# Side-chain replacements in a nanobody designed against a peptidylprolyl isomerase

The target was a peptidylprolyl isomerase from Hypocreales.

Target sequence: MGVTKTTHTAGNGAQPSNGDTVTIEYTGYLKDPSKPNNKGDKFDSSVGRGDFVVKIGVGQVIKGWDEGVTKMKVGEKATLDISSDYGYGAKGFPGHIPPNSDLIFDVELKNVKK

Starting nanobody (the binder), numbered sequentially: QVQLQESGGGLVQAGGSLRLSCAKSGRSFIPSIMGWFRQAPGKEREFVAAIKLISGSTNYADSVKGRFTILRDKGMNTAYLQMNSLEPEDTAVYYCAARNILRLSNGGYEFWGQGTQVTVSS

Predicted structure:
């Protein structure tokens, strides 16, 4: 299915192109439709630990991030609703993410460097 | 550059205790999981313990359950391995390892320390 981005705070800065380096604050949840905002168990977060820095749009992160983050602007806070095939798929991440897990990420795009 | 540095190894008599530390340096790496592995002479490296840094949930090899405890600091830049009731079979080089699960890689841990020697004498 893919990734759906819901914007909470509009950004007014640069939008990343494929291959750009992005700086992101994130919190990731297993999707659970029985919970508020579909947010099940939190499995990871950068909040309070520095920021995540990675090249985007080039397959270095899960596909939902490559497609979702490249649609954001610096300053934007958004939620990415990611189907399992754009996440960790049928394999999951053993011991951490179950097979066929849909994911919810809250993300803030803090910087883009070409 | 990300580096993992182990400390706290040494020589201890059977029944004794040691605490290993693993400190992460580098600003751009956010670990999701930190863990400990060990390799005794002539054996393959084996899993010892891991902690999911956000949830705090832990996983242990059967051979160390009840004797070893993996801990994290509140800043989530340091993992510890408390080793109690040490046995000569625990003698090994202990390696710290770390991974951010968002990065697509070869499926294993992304960063490894140089290792610290633990020797348990009978």
């Amino acid at each position: 299915m893919g990734v759906t981005k819901t914007t909470h705070t509009a950004g007014n800065g640069a939008q990343p192109s494929n291959g750009d380096t992005v700086t992101i604050e994130y919190t990731g949840y297993l999707k659970d439709p029985s919970k508020p905002n579909n947010k099940g168990d939190k499995f990871d977060s950068s909040v309070g630990r520095g920021d995540f820095v990675v090249k985007i749009g080039v397959g270095q992160v899960i596909k939902g991030w490559d497609e979702g983050v490249t649609k954001m602007k610096v300053g934007e806070k958004a939620t990415l609703d990611i189907s399992s095939d754009y996440g960790y798929g049928a394999k999951g991440f053993p011991g951490h993410i179950p097979p066929n897990s849909d994911l919810i990420f809250d993300v803030e795009l803090k910087n883009v460097k070409k | 550059q990300v580096q993992l540095q182990e400390s706290g190894g040494g020589l201890v008599q059977a029944g004794g205790s040691l605490r290993l530390s693993c400190a992460k340096s580098g600003r751009s790496f956010i670990p999701s999981i930190m863990g400990w592995f060990r390799q005794a002479p002539g054996k393959e490296r084996e899993f010892v313990a891991a902690i999911k840094l956000i949830s705090g949930s832990t996983n242990y090899a059967d051979s160390v359950k009840g004797r070893f405890t993996i801990l994290r600091d509140k800043g989530m830049n340091t993992a510890y391995l408390q080793m109690n009731s040490l046995e000569p079979e625990d003698t090994a080089v202990y390696y710290c390892a770390a991974r951010n699960i968002l990065r697509l890689s070869n499926g294993g841990y992304e960063f490894w320390g140089q290792g610290t020697q633990v020797t348990v004498s009978s």

All structures and outcomes below were predicted by a structural model and, however plausible, have not been verified by measurement.

1. The replacements I54V in CDR2 and R103I in CDR3 were likely beneficial for binding relative to the starting design, the first reference. V54 still lay against target K42, D44 and S45, and added F43. I103 gave up arginine's hydrogen bond to the backbone of target V53 but stayed on target F52, an aromatic surface that plausibly suits a nonpolar neighbor. Neither replacement could be credited alone, and both were carried into the new reference.

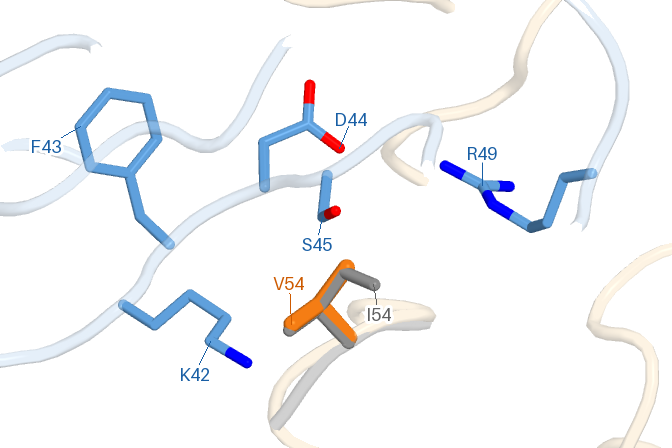
I54V beside target K42, F43, D44, S45 and R49, with the old side chain gray, the new one orange and target residues blue. Each close-up shows one of several predicted models, with close polar atoms joined by dashes; some don't hold up in repeat predictions, and the text doesn't count them.

2. For I101T with I103L, both in CDR3, the predicted outcome was a large loss. I101 had rested among target F43, F93, H96 and I97, with a backbone hydrogen bond to Y88, while I103 touched target F52. The candidate could not be placed reliably on the target. A small, polar threonine may have served that largely aromatic patch poorly, although I103L could also have contributed. The reference stood.

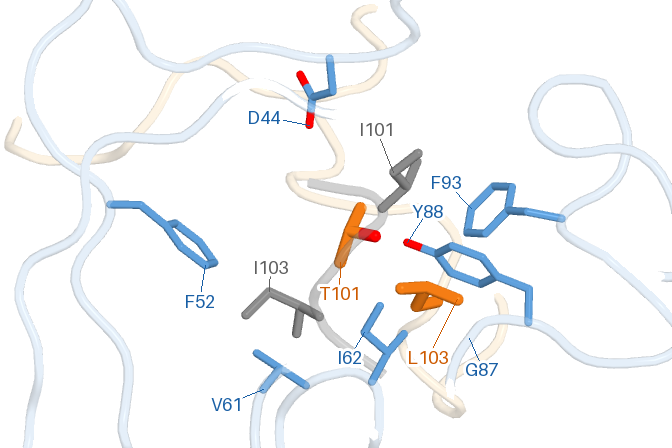
I101T and I103L laid onto the earlier design's pose, near target F52, Y88 and F93.

3. Modelling judged L104F, in CDR3, detrimental. Like leucine, phenylalanine made a backbone hydrogen bond with target Q60 and touched V61 and I62, but it no longer packed against Q60. The rigid ring may have been too bulky for this stretch of target loop. L104 was retained.

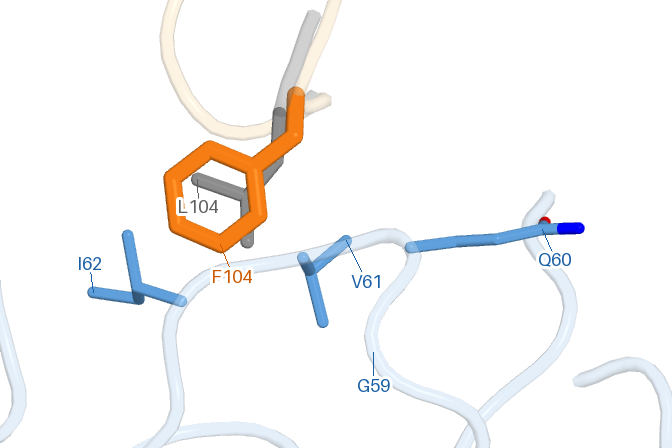
L104F beside target G59, Q60, V61 and I62.

4. According to the prediction, K52M in CDR2 made the binder much better at holding the target. Lysine had hydrogen-bonded to the backbone of target G95 and touched H96. Methionine dropped that bond but reached target F43 and D44 as well as H96, and binder S57 gained a hydrogen bond to H96. A flexible, uncharged chain probably fitted between the two target rings better than a charged one, outweighing contacts lost by binder S28, I30 and I33. This candidate became the reference.

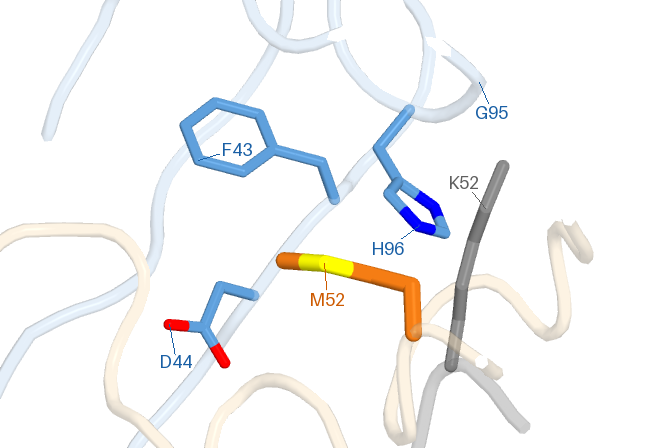
K52M among target F43, D44, G95 and H96.

5. Together, S28G in CDR1 and L104V in CDR3 were expected to benefit binding. Position 28 had no lasting target contact before or after. V104 kept the backbone bond with target Q60 and the packing on V61 and I62, while binder S105 took over the packing on Q60 and formed its own backbone bond there. The shorter valine may have let the two backbones draw together, though an effect of the glycine could not be excluded. Both replacements were carried forward.

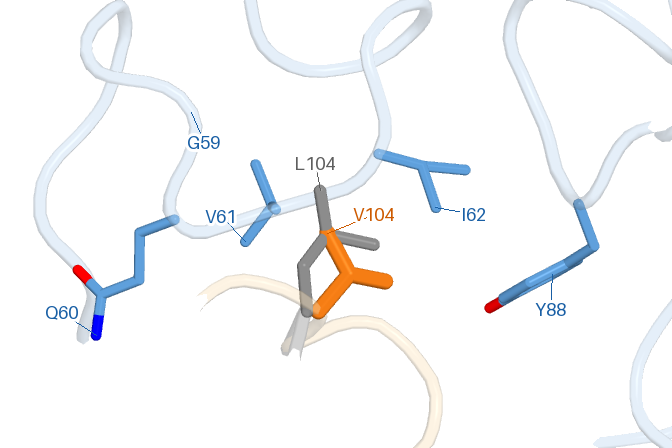
L104V beside target Q60, V61, I62 and Y88.

6. The computed outcome for V54Y, in CDR2, was a loss. Tyrosine covered target K42, F43 and D44, as valine had, and added S45. Nearby, binder S57 gained a bond to the backbone of target G95, while binder N59 lost contact with that residue. The large ring may have displaced the CDR2 loop, but the contacts gave no clear cause. V54 stayed.

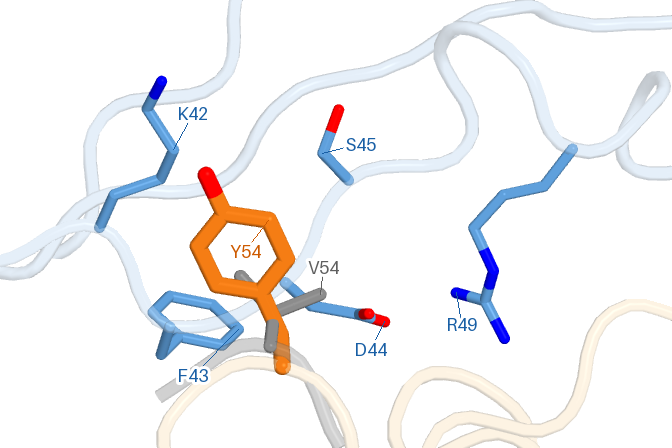
V54Y beside target K42, F43, D44, S45 and R49.

7. The model found the pairing of I30L in CDR1 with R99Y in CDR3 detrimental. L30 kept target S46 and R49 but exchanged G50 and D51 for Y26 and F52, whereas Y99 lay on target F93 just as arginine had. Binder S32 also lost its hydrogen bond to target D44. A shift in CDR1 was a plausible cause, although the two replacements were not separated. Neither was kept.

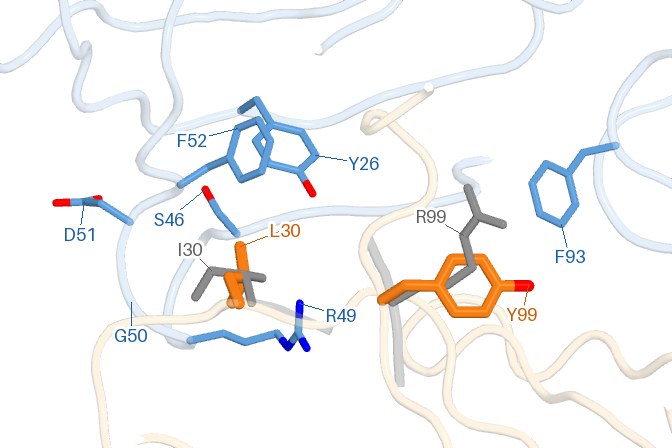
I30L and R99Y with target Y26, S46, R49, G50, D51, F52 and F93.

8. L102P and S105A, both in CDR3, were predicted to leave the binder much worse at holding the target. L102 had filled a hydrophobic pocket of target Y26, F52, I62, W65 and F105 and made a backbone hydrogen bond with I62. Proline, which has no backbone NH, lost the bond and touched only F52. A105 lost serine's backbone bond with target Q60 and only grazed the surface. The pose moved, and binder I30 lost most of its contacts. The emptied pocket probably mattered most, and the reference was unchanged.

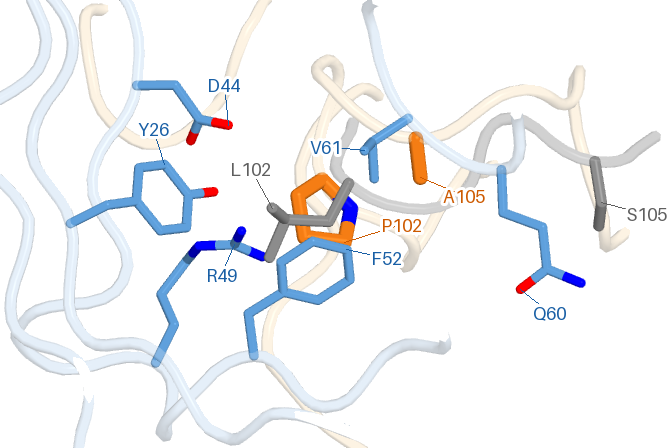
L102P and S105A, with the old binder laid onto the new pose, near target Y26, F52, Q60 and V61.

9. L102F alone was likely to be highly detrimental to binding. Phenylalanine preserved the backbone bond with target I62 and the packing on Y26, W65 and F105, but traded packing on F52 and I62 for F43 and D44. Since both side chains are hydrophobic, the pocket appeared to select for shape too, preferring branched leucine to a flat ring. L102 remained.

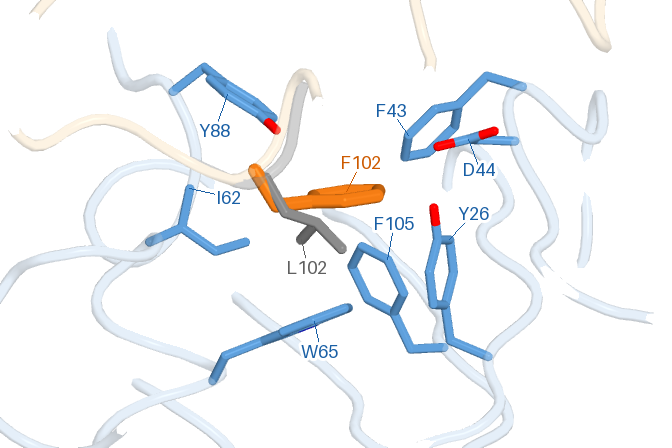
L102F among target Y26, F43, D44, I62, W65, Y88 and F105.

10. For S55F, in CDR2, the modelled result was a loss. Serine had only brushed target K42 and F43, whereas phenylalanine packed against D41 and F43. The added contact did not explain the result, though a nonpolar ring beside an acidic residue may have been a poor match. S55 was kept.

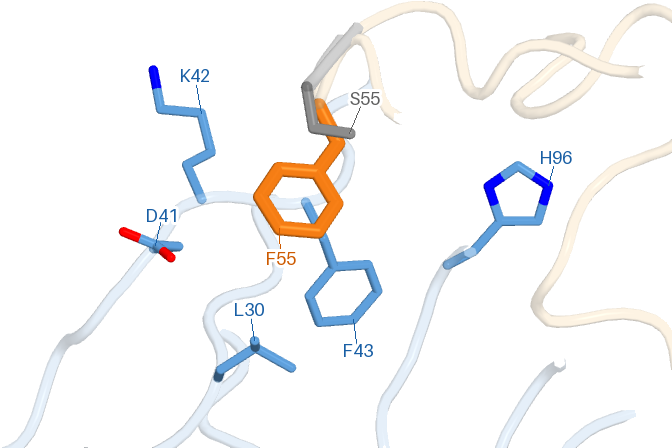
S55F near target D41, K42, F43 and H96.

11. N59V, in CDR2, was computed to be essentially inconsequential. Asparagine had touched target G95, and valine touched both G95 and H96. The position seemed to accept either a polar or a nonpolar side chain of modest size. The reference kept N59.

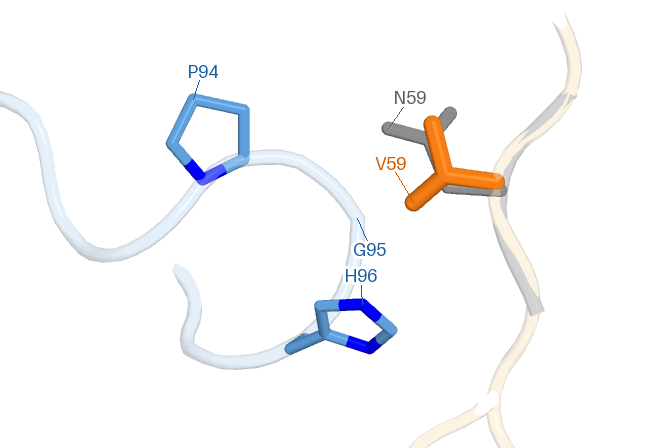
N59V beside target P94, G95 and H96.

12. By the prediction, S32H in CDR1 greatly weakened the binder's hold on the target. Histidine preserved serine's hydrogen bond to target D44 and also packed against that residue. No lost contact accounted for the outcome, but the ring may have crowded a site suited to a small hydroxyl. S32 stayed.

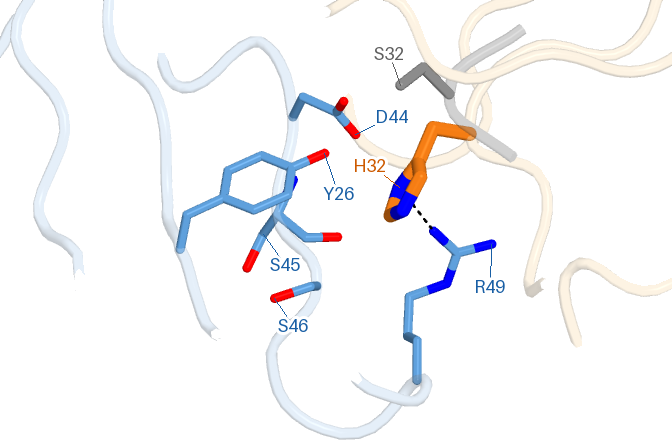
S32H near target Y26, D44, S45, S46 and R49.

13. N100P with L102Q, both in CDR3, was expected to harm binding severely. P100 stayed on target F52 but lost asparagine's hydrogen bond to Y26. Q102 kept the backbone bond with target I62 and bonded to Y26 and D44, yet no longer packed against I62 or F105. Binder S105 also lost its backbone bond with target Q60. The new hydrogen bonds may not have repaid the burial of an amide in a hydrophobic pocket, and proline may have strained the loop. Both replacements were discarded.

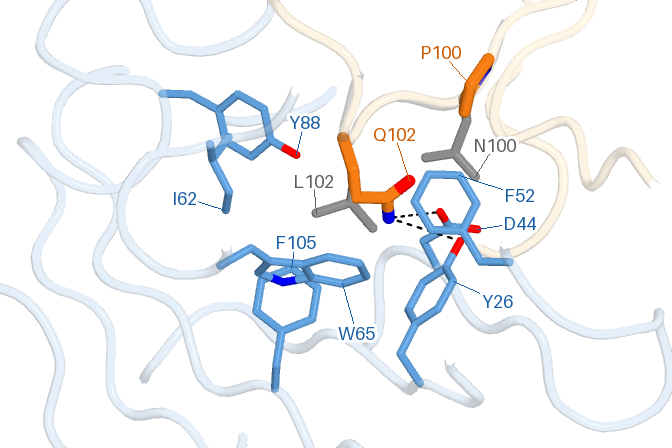
N100P and L102Q among target Y26, D44, F52, I62, W65 and F105.

14. The predicted outcome for I101L with I103V, in CDR3, was a loss. L101 kept its backbone bond to target Y88 and its packing on Y88 and F93 but lost I97, while V103 still touched target F52. Elsewhere, binder S32 lost its bond to target D44, and binder V104 shifted from target I62 to Q60. Even conservative changes thus appeared to disturb the fit, though neither could be blamed alone. Both isoleucines were retained.

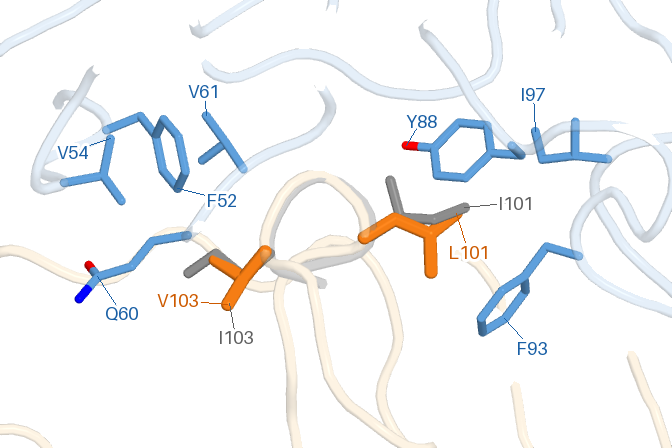
I101L and I103V near target F52, Y88, F93 and I97.

15. In the model, M52Q in CDR2 proved detrimental. Glutamine still lay against target F43 and H96 and added a hydrogen bond to the F43 backbone, but lost methionine's contact with D44. As with lysine, a polar tip with a hydrogen bond did less well than methionine, suggesting that the site rewarded nonpolar packing. M52 remained.

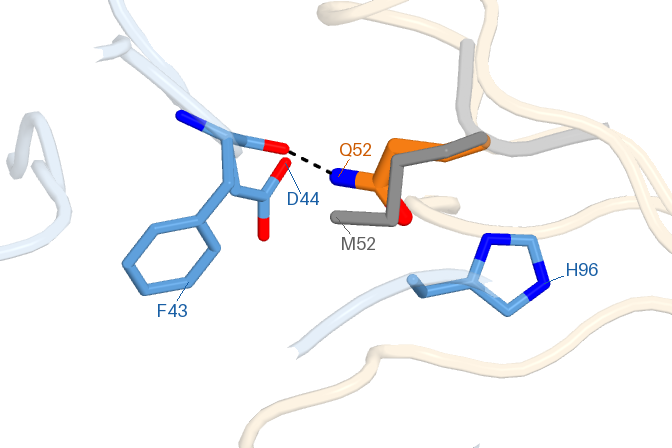
M52Q beside target F43, D44 and H96.

16. T58G in CDR2, combined with L102F in CDR3, was predicted to make the binder hold the target far less well. Threonine had only skimmed target G95 and H96, glycine made no lasting contact, and neighboring binder S57 lost its bond to H96. F102 again traded packing on target F52 and I62 for F43 and D44. Because L102F alone had caused a large predicted loss, it probably sufficed here, leaving the effect of T58G uncertain. The reference stood.

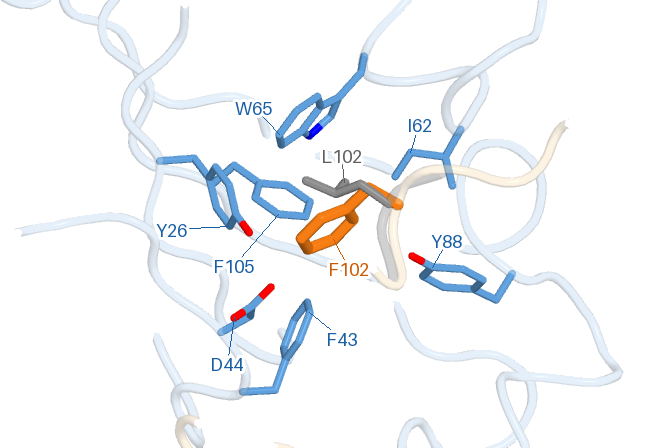
L102F within reach of target Y26, F43, D44, I62, W65, Y88 and F105.

17. S32N, in CDR1, was likely detrimental to binding. Asparagine maintained the hydrogen bond to target D44 and added packing there, but binder I30 lost target S46 and binder N100 lost its bond to target Y26. Histidine had done worse still, consistent with a cost that grew with side-chain size. S32 was retained.

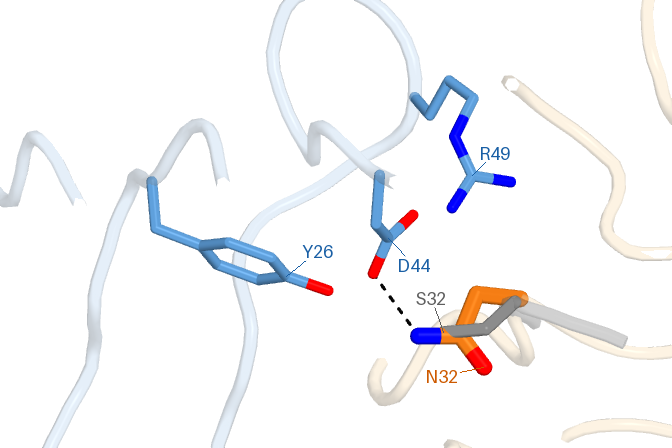
S32N near target Y26, D44 and R49.

The best design overall was candidate 5, which carried S28G, K52M, I54V, R103I and L104V. It had a confidently modelled interface and was predicted to bind far better than the starting design.

Final sequence: QVQLQESGGGLVQAGGSLRLSCAKSGRGFIPSIMGWFRQAPGKEREFVAAIMLVSGSTNYADSVKGRFTILRDKGMNTAYLQMNSLEPEDTAVYYCAARNILIVSNGGYEFWGQGTQVTVSS

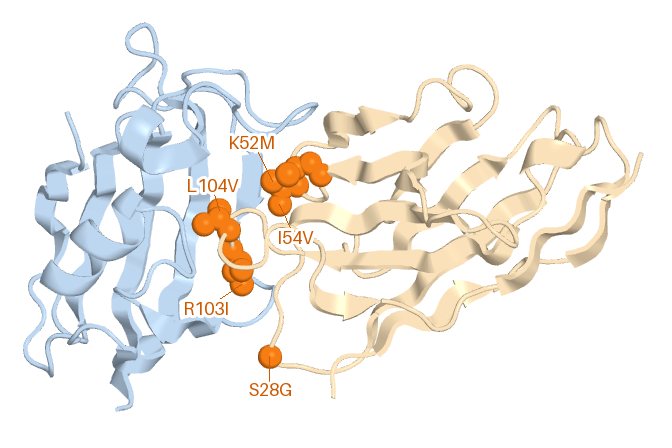
The whole final complex, with the target pale blue, the binder pale orange and the side chains that differ from the start as orange spheres.

Against this target, the predictions favored a CDR3 anchored by binder L102 in the pocket of target Y26, F52, I62, W65 and F105. Around that anchor they favored isoleucine at binder 101 against target Y88, F93 and I97, isoleucine at 103 on target F52, and a compact valine at 104. Hydrogen bonds from binder N100 to target Y26, and from the backbones of binder 104 and 105 to target Q60, completed this loop's grip. In CDR2, they favored nonpolar methionine at 52, against target F43 and H96, and a small aliphatic residue at 54. In CDR1, they favored I30 along the target loop around R49 and a small serine at 32 bonded to target D44.

The changes to avoid, by these predictions, were rings at binder 32, 54, 55, 102 and 104, polar side chains at 52 and, less certainly, polar residues at 101 or 102 and prolines at 100 or 102. Added contacts or hydrogen bonds generally did not improve predicted binding when the side chain's size or polarity seemed ill suited to its site.